# Exploring a minibinder for ribosome-binding factor A

The target is ribosome-binding factor A from *Sulfurimonas* sp.

Target sequence: MTEAQIKLKRTESVLLELVPKALGQMNDKRLHELDILEVKCSRGKSDAKVYINPHQLKEQEKRDYLKLLRKARPIVETFCLKDQGWYRCPTFTFEFDEQLEKSKNIDDLFSKIAKRNKDEEEA

Starting binder sequence: ETPRERAIRVIRRLSKEQKKQLLLLFEVVAEDPSFIPKSKGRARSLVKQFWRRQGFGKEPKASSQESLNLLGDALFEAANNKEALAAYRAAFEQ

Every structure and binding outcome here comes from computational prediction, not from measurement.

## 1. What does Glu31Gln + Gly41Ala do?

Binder Glu31, in helix 2, forms a salt bridge with target Arg116. Binder Gly41, in helix 3, grazes target Leu16, Ile36 and Leu37.

Prediction: The candidate ranks worse than its parent sequence, the starting design. Gln31 only hydrogen-bonds to target Arg116, Ala41 rests against target Leu37, and binder Arg44 loses its salt bridge to target Glu17. The lost charge pairs may explain the drop, though neither change is tested alone.

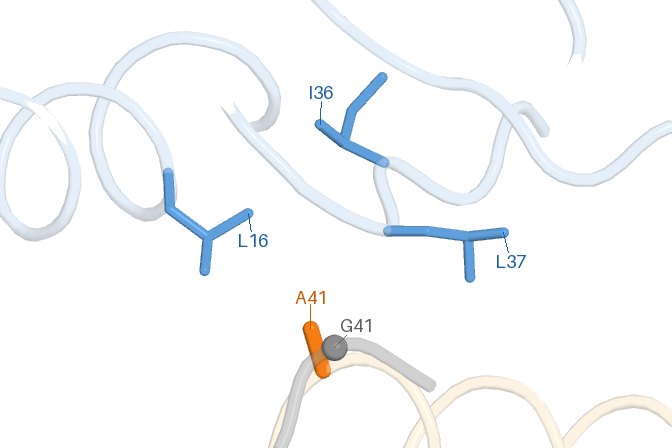
Gly41Ala beside target Leu16, Ile36 and Leu37, with the old residue gray, the new one orange and target residues blue. In every panel, a dashed line is a polar contact in that particular model; the description keeps to bonds found in a majority of the models.

## 2. Does Pro3Ala affect binding?

Binder Pro3 sits in helix 1 and makes no lasting contact with the target.

Prediction: The ranking is essentially unchanged, and the parent sequence stays. Alanine does not engage the target either.

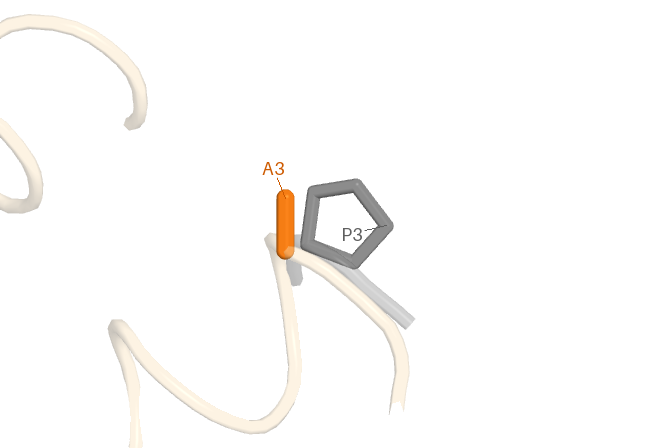
Pro3Ala, with no target residue near enough to show.

## 3. How does Arg42Ser fare?

Binder Arg42, in helix 3, forms salt bridges with target Glu38 and Asp97.

Prediction: This change is predicted to weaken binding. Serine only brushes target Leu37. Binder Lys38 picks up target Asp97 and binder Gln49 meets target His55, apparently without making up for the arginine.

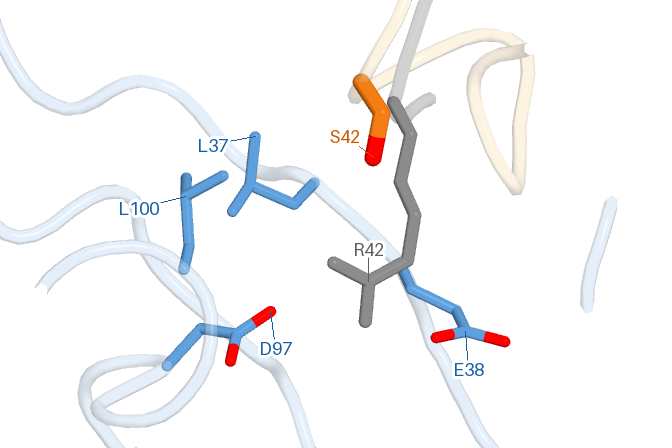
Arg42Ser with target Leu37, Glu38, Asp97 and Leu100.

## 4. What happens with Gly41Ile + Arg52Tyr?

Binder Gly41 lies lightly against target Leu16, Ile36 and Leu37. Farther along helix 3, Arg52 forms a salt bridge with target Asp35, and both hydrogen-bonds to and leans on target His55.

Prediction: The candidate ranks far lower, and no reliable bound arrangement emerges. Crowding by isoleucine or loss of the arginine's charge could be responsible, but there are no dependable contacts to check.

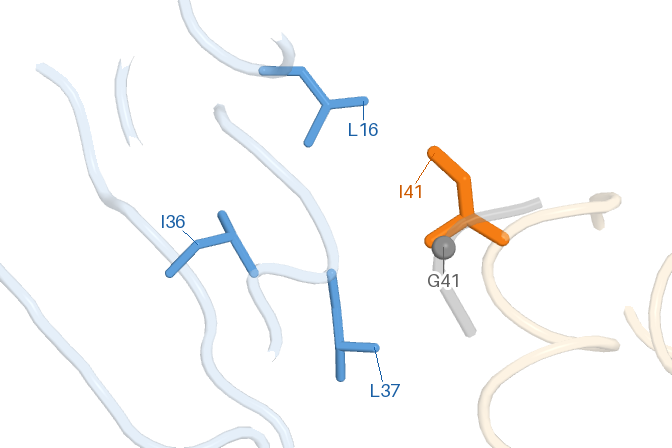
Gly41Ile with target Leu16, Ile36 and Leu37.

## 5. Does Phe35Leu make a difference?

Binder Phe35, in the loop between helices 2 and 3, lies against target Asn105, Asp108, Leu109 and Lys112.

Prediction: Predicted affinity holds about level, and the change is not kept. Leucine still contacts target Asn105 and Leu109, suggesting that a smaller hydrophobic side chain suffices.

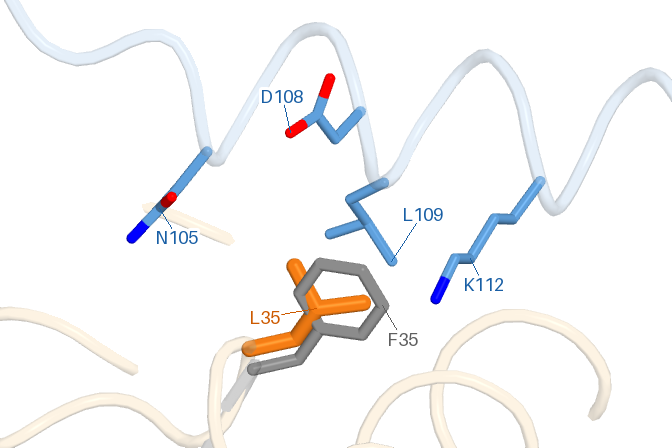
Phe35Leu with target Asn105, Asp108, Leu109 and Lys112.

## 6. How does Leu24Glu + Lys48Tyr compare?

Binder Leu24, in helix 2, nestles against target Ile113 and Arg116. Binder Lys48, in helix 3, forms a salt bridge with target Asp35.

Prediction: Predicted affinity decreases sharply. Glu24 pairs with target Arg116 but also approaches the negative charge of target Glu120, while Tyr48 trades the salt bridge for contact with target His55. Repulsion, lost hydrophobic packing and the broken bridge could all contribute.

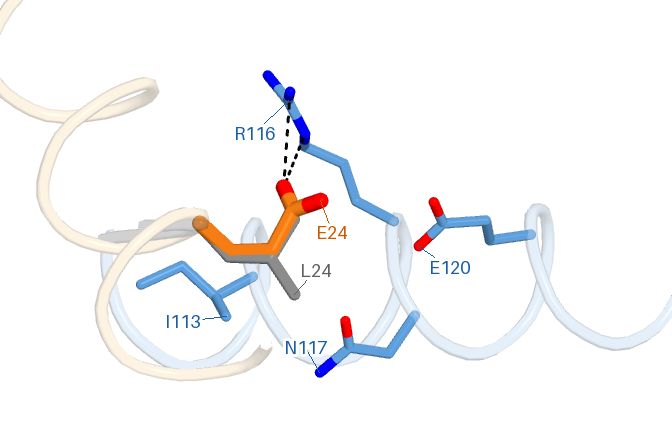
Leu24Glu with target Ile113, Arg116, Asn117 and Glu120.

## 7. What does Ser34Gly do?

The binder's loop residue Ser34 makes a backbone hydrogen bond to target Asn105.

Prediction: The candidate ranks about level with the parent sequence, which stays. Glycine keeps the bond, as expected for an interaction that needs no side chain.

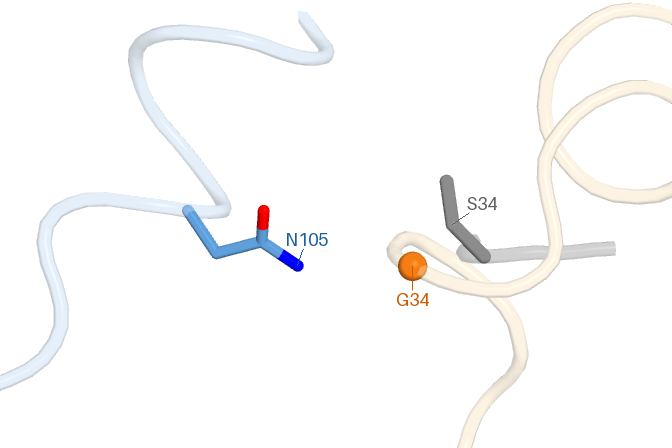
Ser34Gly beside target Asn105.

## 8. Does Gln21Met affect binding?

Binder Gln21, in helix 2, hydrogen-bonds to target Asn117.

Prediction: It ranks worse. Methionine finds no stable partner, and binder Leu25, Val29 and Ser34 lose contacts with target Ile113, Leu109 and Asn105, respectively. The glutamine's amide may help hold helix 2 in position.

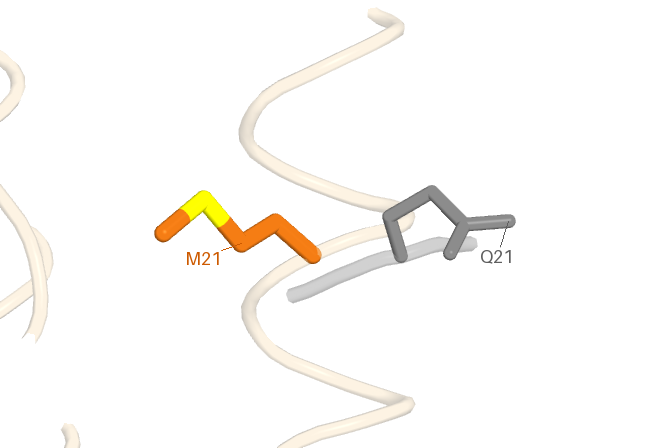
Gln21Met, with the old binder overlaid on the new pose and no target residue near enough to show.

## 9. What happens with Ser34Ala + Ser39Thr?

Both serines lie in the binder loop before helix 3. Ser34 bonds through its backbone to target Asn105, while Ser39 only skims target Leu37 and Glu38.

Prediction: The pair is predicted to strengthen binding greatly, and this candidate becomes the parent sequence. Ala34 keeps the backbone bond. Thr39 hydrogen-bonds to the backbone of target Leu37 and rests against target Glu38. These new contacts offer a plausible explanation, but neither change is tested alone, so the gain belongs to the pair.

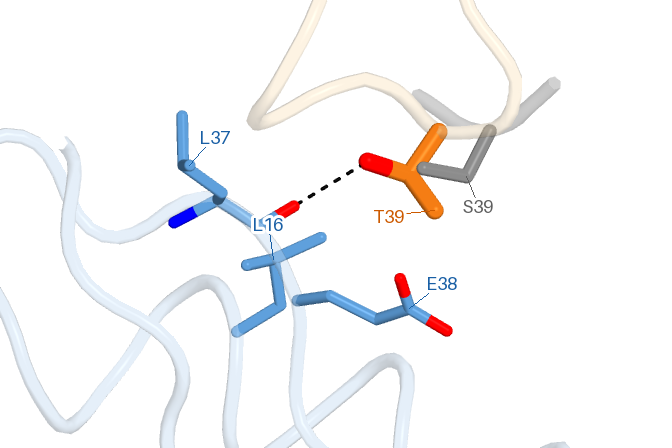
Ser39Thr with target Leu16, Leu37 and Glu38.

## 10. How does Glu31Trp + Phe50Ile fare?

Binder Glu31 pairs with target Arg116, and binder Phe50, in helix 3, sits against target Phe110 and Ile113.

Prediction: The candidate ranks far worse. Trp31 hardly reaches target Arg116, and Ile50 retains only target Phe110. Binder Val29 and Leu46 also lose hydrophobic contacts. New interactions from binder Lys20 and Gln49 seem unable to offset the thinner packing and missing salt bridge.

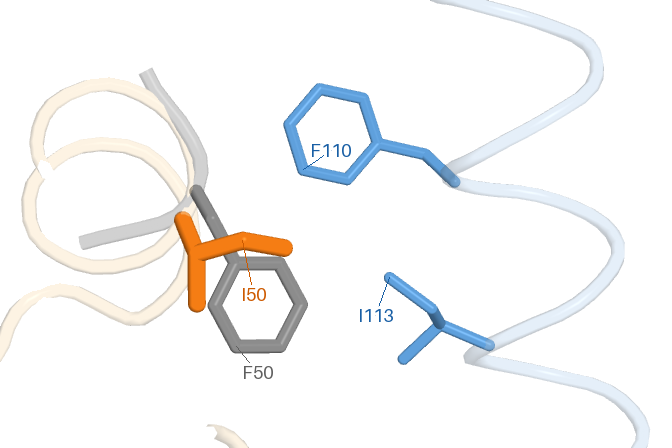
Phe50Ile with target Phe110 and Ile113.

## 11. What does Phe35Lys + Ser45Asp do?

Binder Phe35 covers target Asn105, Asp108, Leu109 and Lys112. Binder Ser45, in helix 3, hydrogen-bonds to target Asp35 and Asn53.

Prediction: Predicted affinity decreases. Lys35 makes only glancing contacts, and binder Ala34 loses its backbone bond. Asp45 keeps target Asn53, touches target Leu37 and pairs with target Lys102, but gives up target Asp35. A loosened binder loop may outweigh the gains.

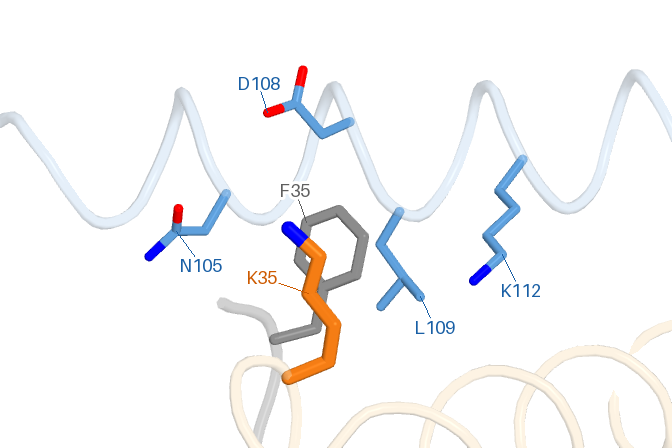
Phe35Lys with target Asn105, Asp108, Leu109 and Lys112.

## 12. Does Lys40Pro make a difference?

In the current parent sequence, Lys40 sits at the start of helix 3 and just grazes target Leu16.

Prediction: This candidate ranks much lower. Proline grazes the same residue, but binder Ser45 loses its contacts with target Asp35. Proline's constrained backbone may shift how the helix sits.

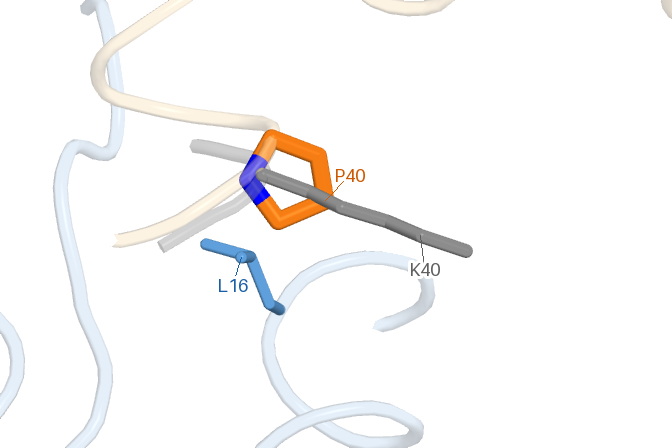
Lys40Pro beside target Leu16.

## 13. What about Lys40Met?

The same binder lysine, lightly touching target Leu16, now gives way to a flexible, uncharged side chain.

Prediction: Methionine is predicted to weaken binding. The light touch remains and binder Val28 gains contact with target Arg116, so the contacts do not explain the result. Both replacements remove a positive charge, which may matter near target Glu17, Lys40's partner in the starting design.

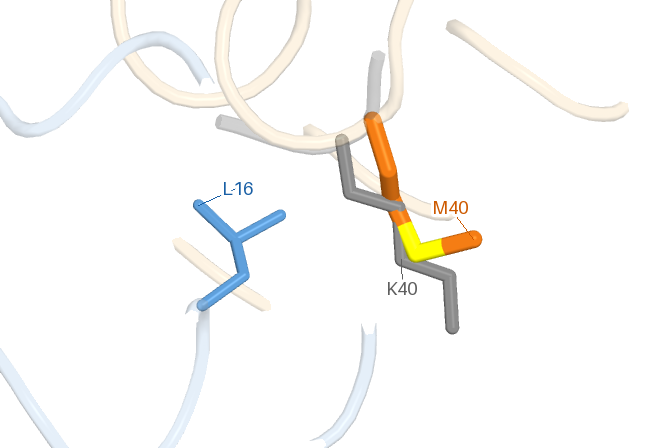
Lys40Met beside target Leu16.

## 14. Does Asn69Arg affect binding?

Binder Asn69, in helix 4, has no persistent contact with the target.

Prediction: Predicted affinity increases, and the change joins the parent sequence. Arg69 forms a salt bridge with target Glu17, while binder Val28 and Lys48 gain packing against target Arg116 and Asp35, respectively. Arginine probably supplies the reach and charge that asparagine lacks.

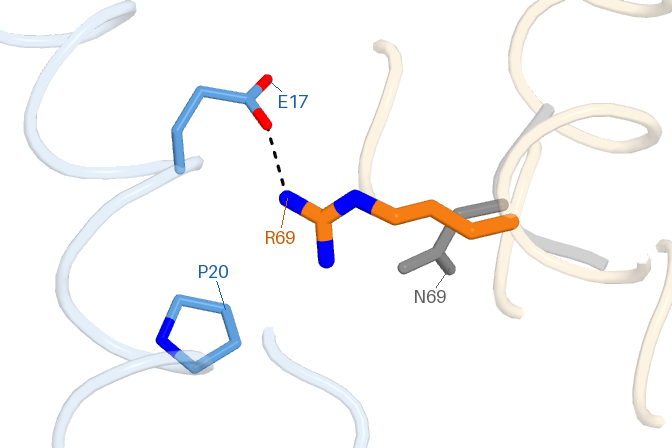
Asn69Arg with target Glu17 and Pro20.

## 15. How does Phe35Gln + Arg53Glu compare?

Binder Phe35 now rests on target Asn105, Asp108 and Leu109. Binder Arg53, in helix 3, forms a salt bridge with target Asp107 and lies along target Phe110.

Prediction: The candidate ranks far worse and cannot be placed reliably on the target. Glutamine may weaken the loop's packing and glutamate may repel target Asp107, though both explanations are tentative.

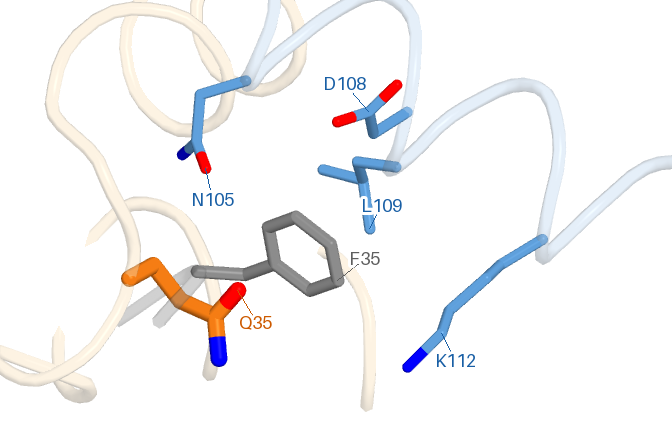
Phe35Gln overlaid on the parent's pose, with target Asn105, Asp108, Leu109 and Lys112.

## 16. What does Arg44Gln do?

Binder Arg44, in helix 3, forms a salt bridge with target Glu17, as binder Arg69 does.

Prediction: The change ranks lower. Glutamine makes no lasting target contact, and binder Lys48 loses its packing against target Asp35. Arg69 apparently does not make Arg44 redundant.

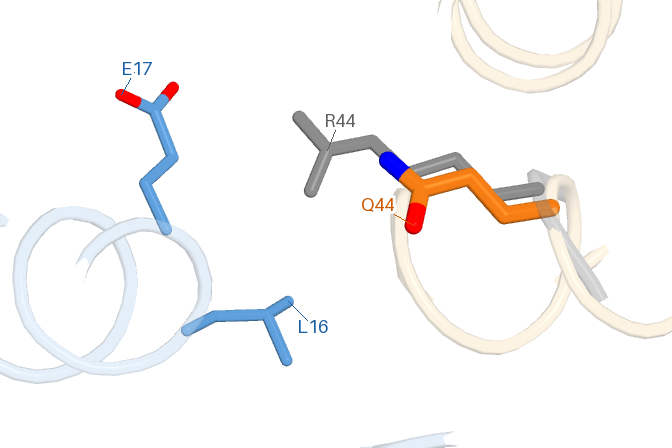
Arg44Gln with target Leu16 and Glu17.

## 17. How does Arg42Ala fare?

Besides bridging target Glu38 and Asp97, binder Arg42 now lies against target Leu37 and shares a backbone-to-backbone hydrogen bond with it.

Prediction: Alanine is predicted to weaken binding substantially. Only a faint touch on target Leu37 remains, and binder Asp73 ends up near the like-charged target Glu17. As with serine, a short, neutral side chain seems unable to serve this acidic patch.

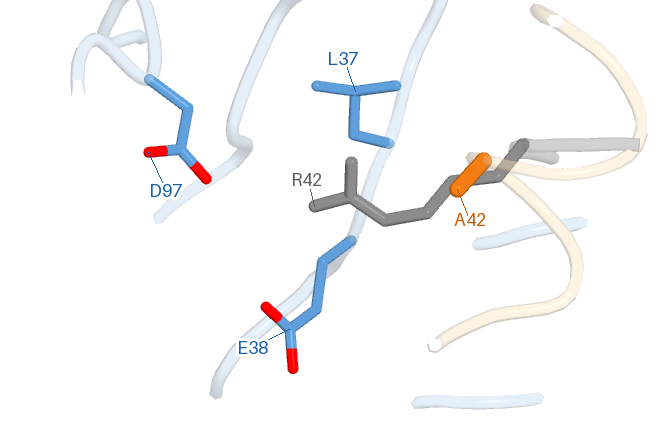
Arg42Ala with target Leu37, Glu38 and Asp97.

## 18. What happens with Glu27Asp + Arg44His?

Binder Glu27, in helix 2, has no regular partner on the target, while binder Arg44 pairs with target Glu17.

Prediction: Together they rank worse. Asp27 brushes target Arg116 and binder Leu24 gains contact with target Asn117, but His44 does not engage the target. The lost salt bridge is the likely cause, consistent with Arg44Gln.

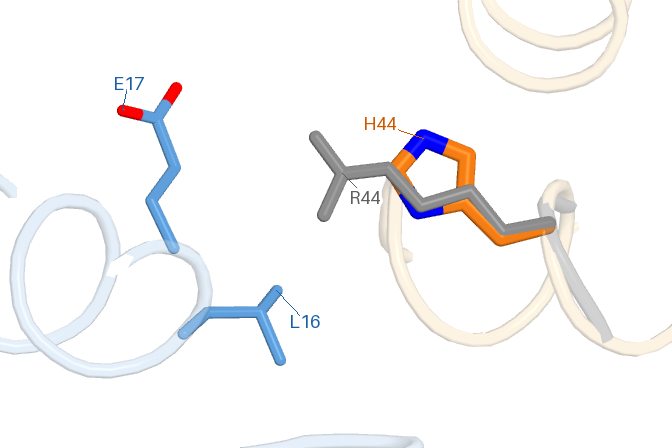
Arg44His with target Leu16 and Glu17.

## 19. Does Asp32Glu make a difference?

Binder Asp32, in the loop after helix 2, forms a salt bridge with target Lys112.

Prediction: The ranking hardly moves, and the parent sequence stays. Glutamate keeps the bridge, suggesting that either acid fits, although binder Arg53 loses its pairing with target Asp107.

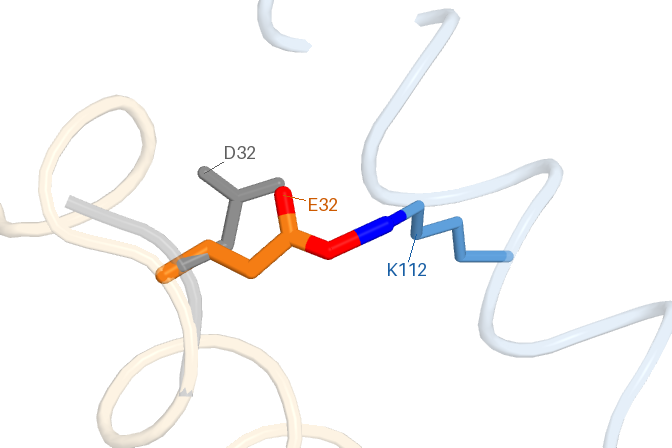
Asp32Glu beside target Lys112.

## What this target wants from a binder

The best design is candidate 14, carrying Ser34Ala + Ser39Thr + Asn69Arg. It ranks far better than the starting design, and its interface is predicted with confidence.

Final binder sequence: ETPRERAIRVIRRLSKEQKKQLLLLFEVVAEDPAFIPKTKGRARSLVKQFWRRQGFGKEPKASSQESLRLLGDALFEAANNKEALAAYRAAFEQ

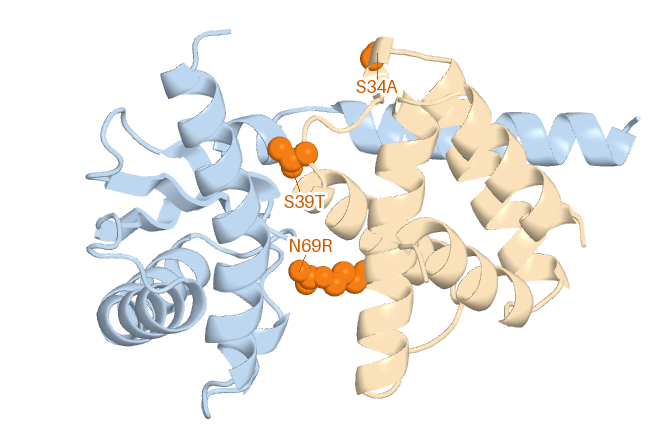
The final complex, with the target pale blue, the binder pale orange and the changed side chains as orange spheres.

The predictions favor hydrophobic cover for target Leu109, Phe110 and Ile113, supplied by binder Leu24, Leu25, Val28, Val29, Phe35, Leu46 and Phe50. Leucine also serves at binder position 35.

Around that patch, they favor complementary charges: binder Arg42 for target Glu38 and Asp97, and binder Arg44 and Arg69 for target Glu17. Binder Glu31, Lys48 and Arg53 also form salt bridges, though each is changed only alongside another residue. Either acid works at binder position 32.

Hydrogen bonds complete the modelled interface, including binder Gln21 to target Asn117 and binder Thr39, introduced with Ala34, to the backbone of target Leu37. Binder position 34 bonds through its backbone and accepts serine, glycine or alanine.

On the binder, the predictions argue against shortening Arg42 or Arg44, putting methionine at 21 or 40, and putting proline at 40. Candidates with polar residues at 24 or 35, or larger residues than glycine at 41, also rank lower, though that evidence comes only from paired changes.